# Designing a minibinder for a Puniceicoccales glyoxalase

A surface that mixes oily and charged side chains poses a chemical problem: a binder must cover the nonpolar groups without depriving the charged ones of water or a polar partner. The site considered here, on a glyoxalase from Puniceicoccales, set methionines and aromatic residues among acidic ones, across strands and loops.

The target sequence, possibly one domain of the protein, was: MSRPNNPVGWFEIPVTDMARAKSFYETVFKVKLEDSRMENFDLAMFPMEEKAPGSPGCLIKGEICIPSQDGVLIYFTTPDLDSTIQCASDNHGTVLLNRTGIGEYGFIAILLDTEGNRIGLHACD

The starting minibinder, 67 residues long, was: SSFSRQFLSFLRLVLMRKAAAMEARGERDDEAGVTVRGQYKGKDMVFVFTRRSLRRAIRRLSRRLRQ

Structure prediction before any mutation:
Amino acid sequence: MSRPNNPVGWFEIPVTDMARAKSFYETVFKVKLEDSRMENFDLAMFPMEEKAPGSPGCLIKGEICIPSQDGVLIYFTTPDLDSTIQCASDNHGTVLLNRTGIGEYGFIAILLDTEGNRIGLHACD
Amino acid sequence: SSFSRQFLSFLRLVLMRKAAAMEARGERDDEAGVTVRGQYKGKDMVFVFTRRSLRRAIRRLSRRLRQ
Repeated sequence: MSRPNNPVGWFEIPVTDMARAKSFYETVFKVKLEDSRMENFDLAMFPMEEKAPGSPGCLIKGEICIPSQDGVLIYFTTPDLDSTIQCASDNHGTVLLNRTGIGEYGFIAILLDTEGNRIGLHACD
Repeated sequence: SSFSRQFLSFLRLVLMRKAAAMEARGERDDEAGVTVRGQYKGKDMVFVFTRRSLRRAIRRLSRRLRQ
């Protein structure tokens, strides 16, 4: 370990329909997810940028991977909050908390993805 | 071609879970084979380890992911 890291090293977002979920996340966050399978799990992995802040993670489908509004809330960083909210709405997401100021830290929103998970969005403006 | 960093990150976690399960069972760890099956970019993969080779693989992945 060359330097201290934040304690979250990996995240997983459960999905029931991988194709539907990939379409949502790839479109809304403008990323290409990498398909993989391991054991009884299907995965679509977010790109991991070397030396970038944040944690790598994936969409994951498997018997024990059950979407819920009671799960951990993962915040995605976006350069344009309003555009991201609109894109999510146009792609079968649901707005649970629209653009909300959080003081000097910028703005957030909370959405429901196509699978029924809550996800957060954060932007500096 | 080579494995992406995100794939190696997940693989490392899978291997760590397997190693922890072997330790919790307290069984013949030098002879026990652990198989991890998967698929990457459409190609089937099978990884087979002893407890010792599993530990080595985890260390190698940890070093690579620090880069």

All structures and binding changes were computed, and none was measured in the laboratory. Each step made substitutions in the best design so far, called the template. The first template had no reliably predicted position on the target.

## The binder's first strand and adjoining loop

Here Q39N/K41R kept predicted binding about steady. The substitutions shortened an amide in the binder's first strand and exchanged one positive side chain for another in the loop beyond. Neither design could be placed with confidence, so there were no contacts to compare, and the template stayed.

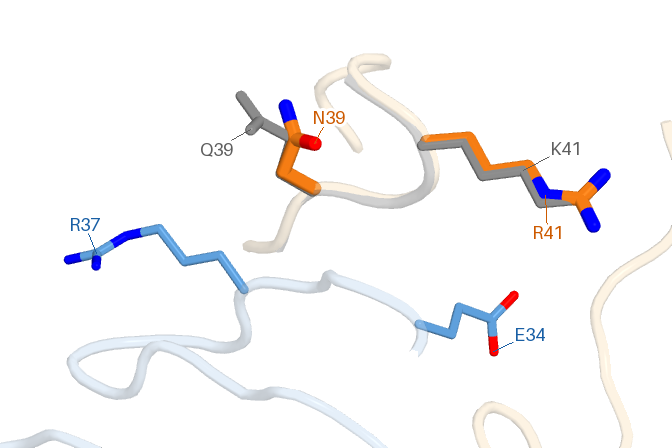
Q39N/K41R near target E34 and R37, with old side chains in gray, new ones in orange and target residues in blue. In every panel, a dashed line is a polar contact in that particular model; the text goes by what most predictions agree on, which may be fewer bonds.

## The first helix and the target's methionines

What was modeled next was R5L/Q67H, and it appeared to enhance binding. A well-defined complex emerged, with L5 in the binder's first helix resting against target M48 and E50, and the terminal H67 grazing target E50. Leucine plausibly suited the methionine and the hydrocarbon stem of the glutamate, although the two substitutions were not separated. Both entered the template.

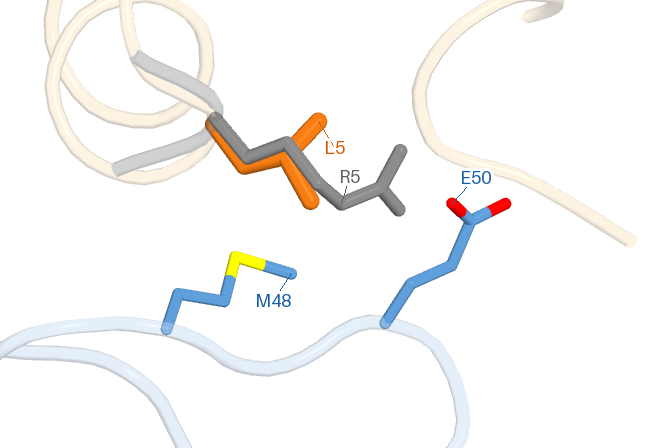
R5L beside target M48 and E50.

Binding was then examined for Q6H/R64E, and the predicted result was a large loss. Binder Q6 had lain against target M45, P47 and M48, hydrogen bonding to target E34 and the backbone of M48. R64, in the binder's second helix, had only brushed target E50. The variant had no dependable placement. A histidine ring may have failed to match the amide's reach, or the new glutamate may have been repelled by the acidic surface.

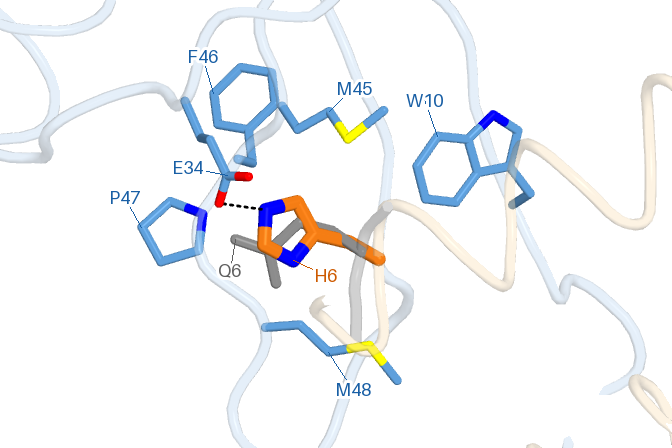
Q6H among target W10, E34, M45, F46, P47 and M48.

It was Q6R/V36T that was assessed next, and its predicted binding was far weaker than the template's. No convincing complex formed. Arginine is longer than glutamine and its side chain cannot accept hydrogen bonds, so it may have fitted poorly despite the nearby target E34. Threonine also put a hydroxyl into the binder's strand where V36 had touched target M38.

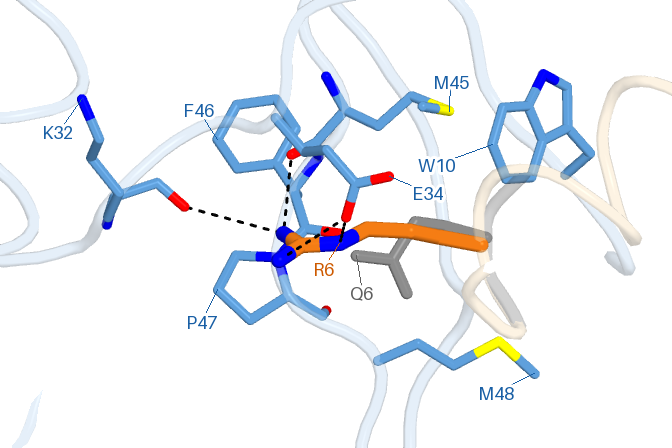
Q6R with target W10, K32, E34 and M45 through M48.

Here L5S/V14K lowered predicted binding. In the first helix, L5 had covered target M48 and E50, while V14 had met target M38. Both became polar, and the placement became uncertain, as might be expected if the methionines needed nonpolar partners.

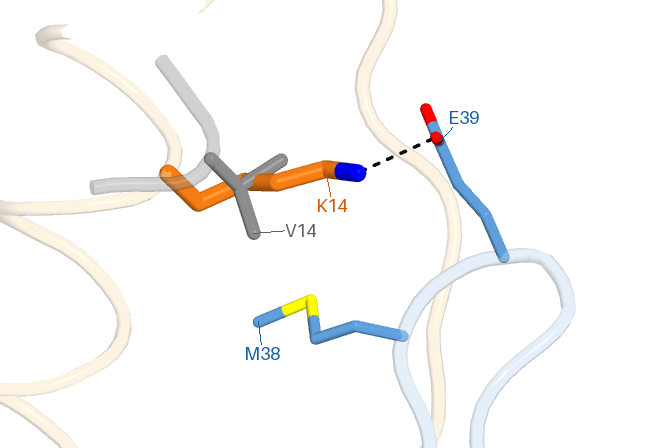
V14K near target M38 and E39.

The next substitution modeled was F7P, and it appeared to impair binding severely. Binder F7 had spread its ring over target S36, M38 and M45, and the variant could not be positioned reliably. This position clearly mattered, but two explanations were possible: proline removed the broad ring, and it also lacks the backbone NH that helps hold a helix together.

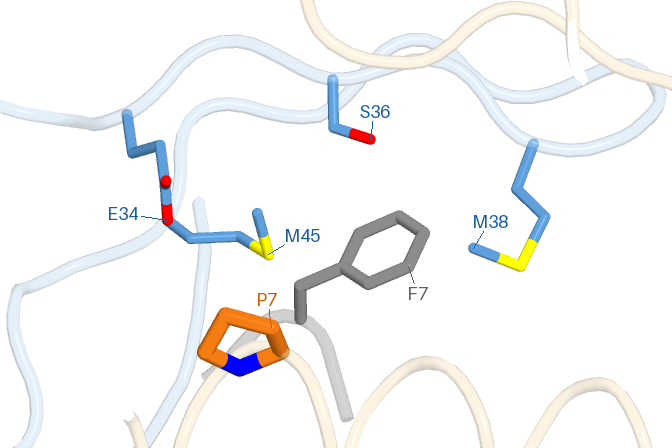
F7P laid onto the earlier design's pose, with target E34, S36, M38 and M45.

## The helix beside target W10 and E12

For F10R, the predicted result was a gain over the template. Binder F10 had contacted target W10, M38, L43 and I60. Arginine gave up I60, kept the others, and formed a salt bridge with target E12. Elsewhere, binder Q6 drew closer to target E34, while binder V36 left target M38. Arginine probably suited this mixed patch because its long stem could lie along nonpolar groups while its tip paired with the acid. R10 was carried forward.

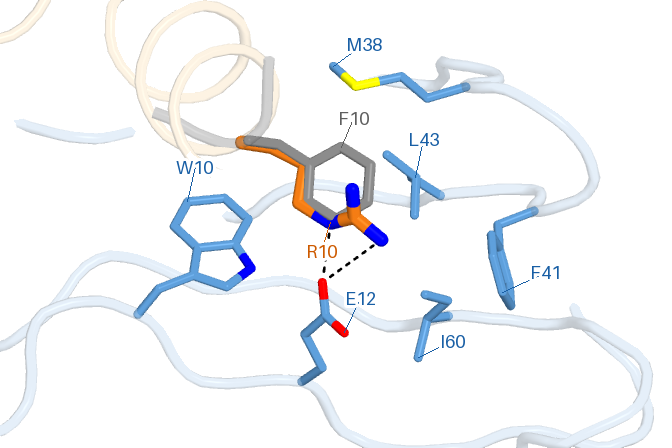
F10R with target W10, E12, M38, F41, L43 and I60.

It was L5S/R10F that came next, and its modeled binding was far weaker. Phenylalanine regained target I60, and binder V36 returned to target M38, but the salt bridge disappeared. Binder S5 reached target M48 but not E50. Hydrogen bonds from binder Q6 to the target M48 backbone and from binder Y40 to target E34 were also lost. The reversal at position 10 undid the preceding gain, and the small serine probably added to the cost.

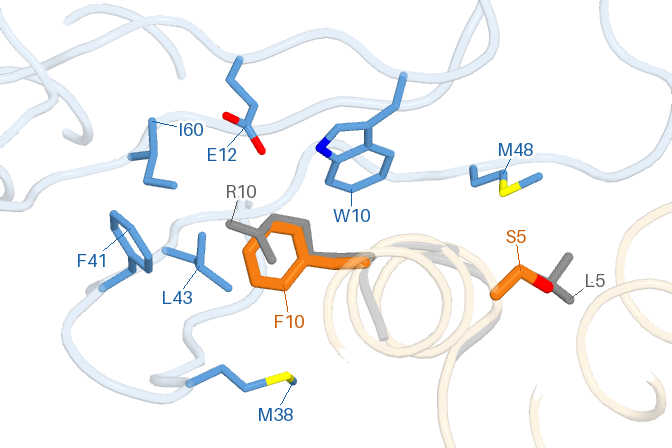
L5S/R10F with target W10, E12, M38, F41, L43, M48 and I60.

## Helix and strand around target M38 and M48

Here L5H/G38W sharply lowered predicted binding. Histidine replaced the leucine against target M48 and E50, while tryptophan replaced a strand glycine that had just skimmed target R37 and M38. The complex was no longer well defined. A polar ring at the first position or crowding at the second could have been responsible.

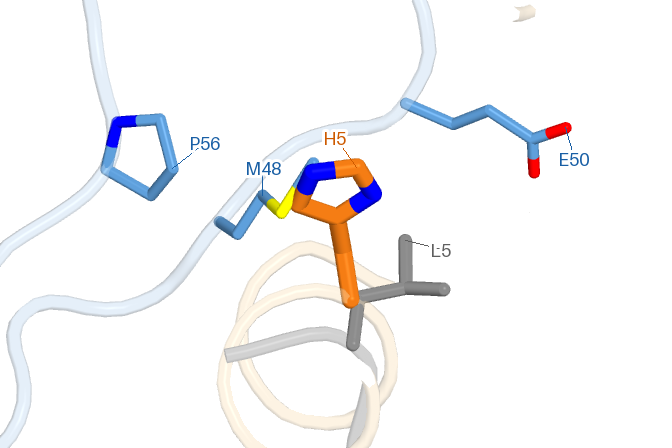
L5H laid onto the earlier design's pose, near target M48, E50 and P56.

When F7N/T35K was modeled, it appeared to impair binding greatly, leaving no trustworthy placement. Asparagine offered a small polar group where binder F7 had covered target S36, M38 and M45. Strand residue T35 had made only glancing contact with target E39. Together with F7P, this suggested a need for a large nonpolar residue at binder position 7, although lysine may have contributed.

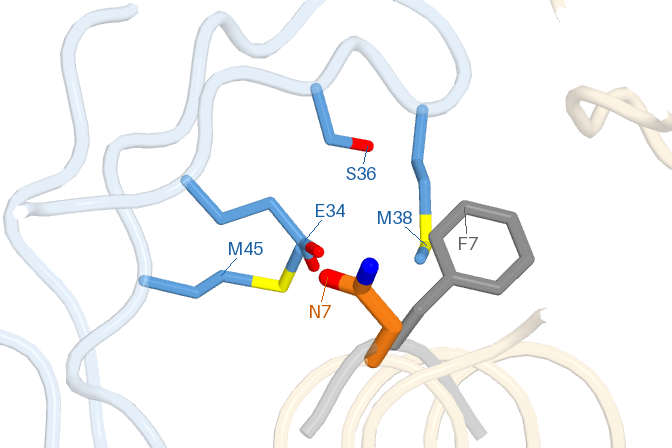
F7N laid onto the earlier design's pose, with target E34, S36, M38 and M45.

Binding was examined for L5V alone, and the prediction was a loss. Valine still met target M48 and E50, so the local contacts did not explain the result. Farther away, a backbone hydrogen bond between binder Q39 and target S36 disappeared. Valine is shorter than leucine and less favorable in a helix, and either property might have shifted the fit.

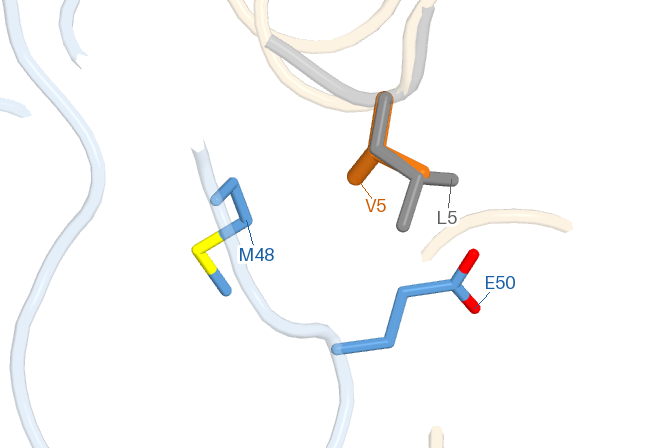
L5V beside target M48 and E50.

It was L5I/Q6R that was assessed next, and its predicted binding was far below the template's, with no settled placement. Binder L5 had touched target M48 and E50. Binder Q6 had nestled among target W10, E34, M45 and P47 while hydrogen bonding to the M48 backbone. Isoleucine branches near the backbone, as valine does, and arginine had already appeared in a large loss, so both were plausible causes.

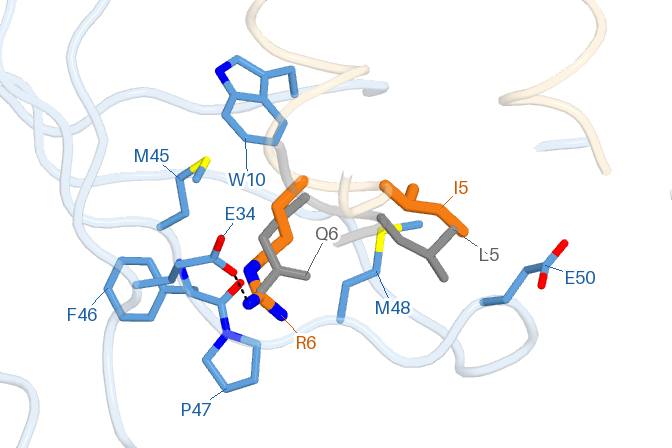
L5I/Q6R with target W10, E34, M45 through M48, and E50.

## The strand edge at target E39

Here R37L/K41Y greatly lowered predicted binding, and the placement became unreliable. Binder R37 had formed backbone hydrogen bonds with target E39, while loop residue K41 had lightly touched target E34 and D35. Leucine retains the same backbone groups, so those bonds alone did not explain the loss. Removing two positive charges near acidic residues may have mattered more.

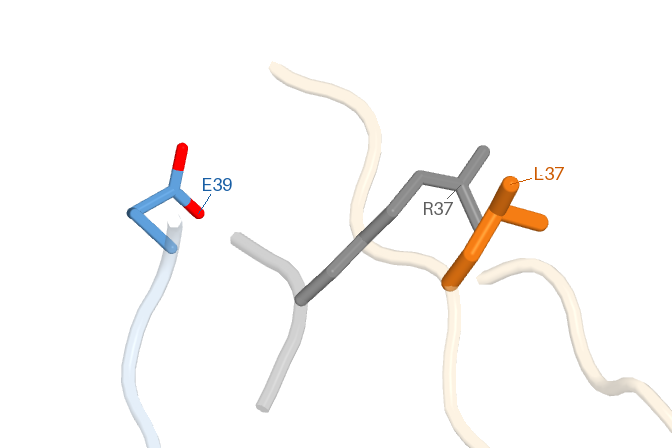
R37L laid onto the earlier design's pose, beside target E39.

## The surface around target W10 and M38

What was modeled in this case was S9T/L11M, and it appeared to enhance binding. In the first helix, T9 kept serine's contact with target W10 while adding a methyl group. M11 lay against target M38, which leucine had scarcely reached. The flexible methionine may have improved the fit, though its share of the gain was not isolated. Both substitutions joined the template.

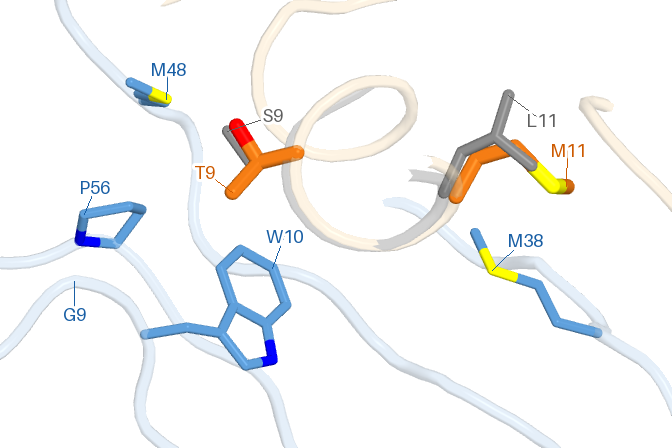
S9T/L11M with target G9, W10, M38, M48 and P56.

For L5Q/R10E, the predicted result was a large loss, with no credible complex. Binder R10 had lain along target W10 and M38 and formed the salt bridge to target E12. Glutamate presumably turned that attraction into repulsion, while glutamine put a polar amide where leucine had met target M48 and E50.

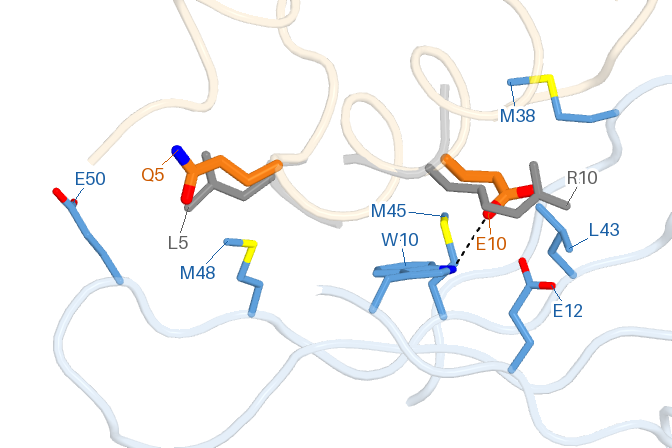
L5Q/R10E with target W10, E12, M38, L43, M45, M48 and E50.

It was G38A/R60L whose binding was assessed here, and it was predicted to be stronger than the template's. In the strand, A38 settled against target M38, which glycine had only grazed, while binder F7 lost contact with target S36. Position 60, in the second helix, had no consistent target contact before or after. Alanine's methyl group probably filled a small gap, although an indirect effect of L60 could not be excluded. Both were retained.

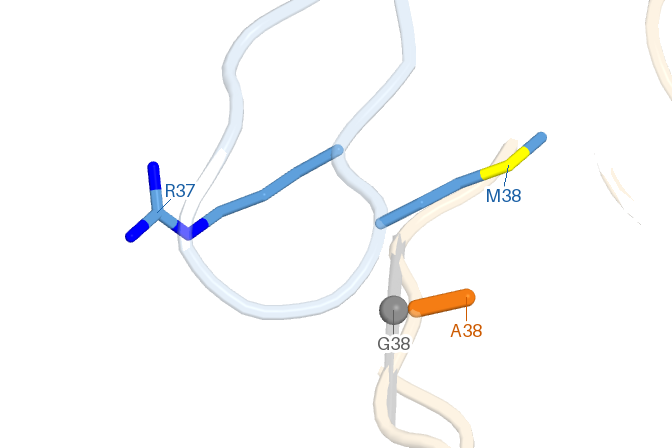
G38A beside target R37 and M38.

## What this target wanted

The best design combined R5L/S9T/F10R/L11M/G38A/R60L/Q67H and was predicted to bind far better than the start, with a confidently modeled interface.

Its sequence was: SSFSLQFLTRMRLVLMRKAAAMEARGERDDEAGVTVRAQYKGKDMVFVFTRRSLRRAIRLLSRRLRH

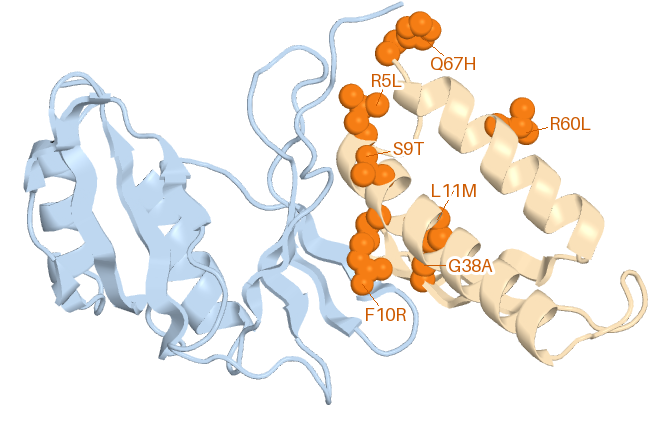
The final complex, with the target in pale blue, the binder in pale orange and side chains differing from the start as orange spheres.

The predictions favored a helix and a strand sharing a nonpolar center. Binder F7, M11, V14 and the small A38 surrounded target M38, with F7 also covering target M45. Binder T9 and L13 lay against target W10, and leucine was the favored residue at position 5, beside target M48 and E50.

Around that center, the predictions favored well-placed polar groups. Binder R10 combined a long stem with a salt bridge to target E12, and binder K18 paired with target E39. Binder Q6 bridged target E34 and the M48 backbone, with binder S4 and Y40 also hydrogen bonding to E34. The backbones of binder R37 and Q39 joined the target strand at E39, R37 and S36.

The clearest choices to avoid were proline at binder position 7, valine at 5, and phenylalanine in place of arginine at 10. Evidence from paired substitutions also argued, less firmly, against replacing Q6, putting polar residues at 5, 7 or 14, an acid at 10 or great bulk at 38, and removing the positive charges at 37 and 41.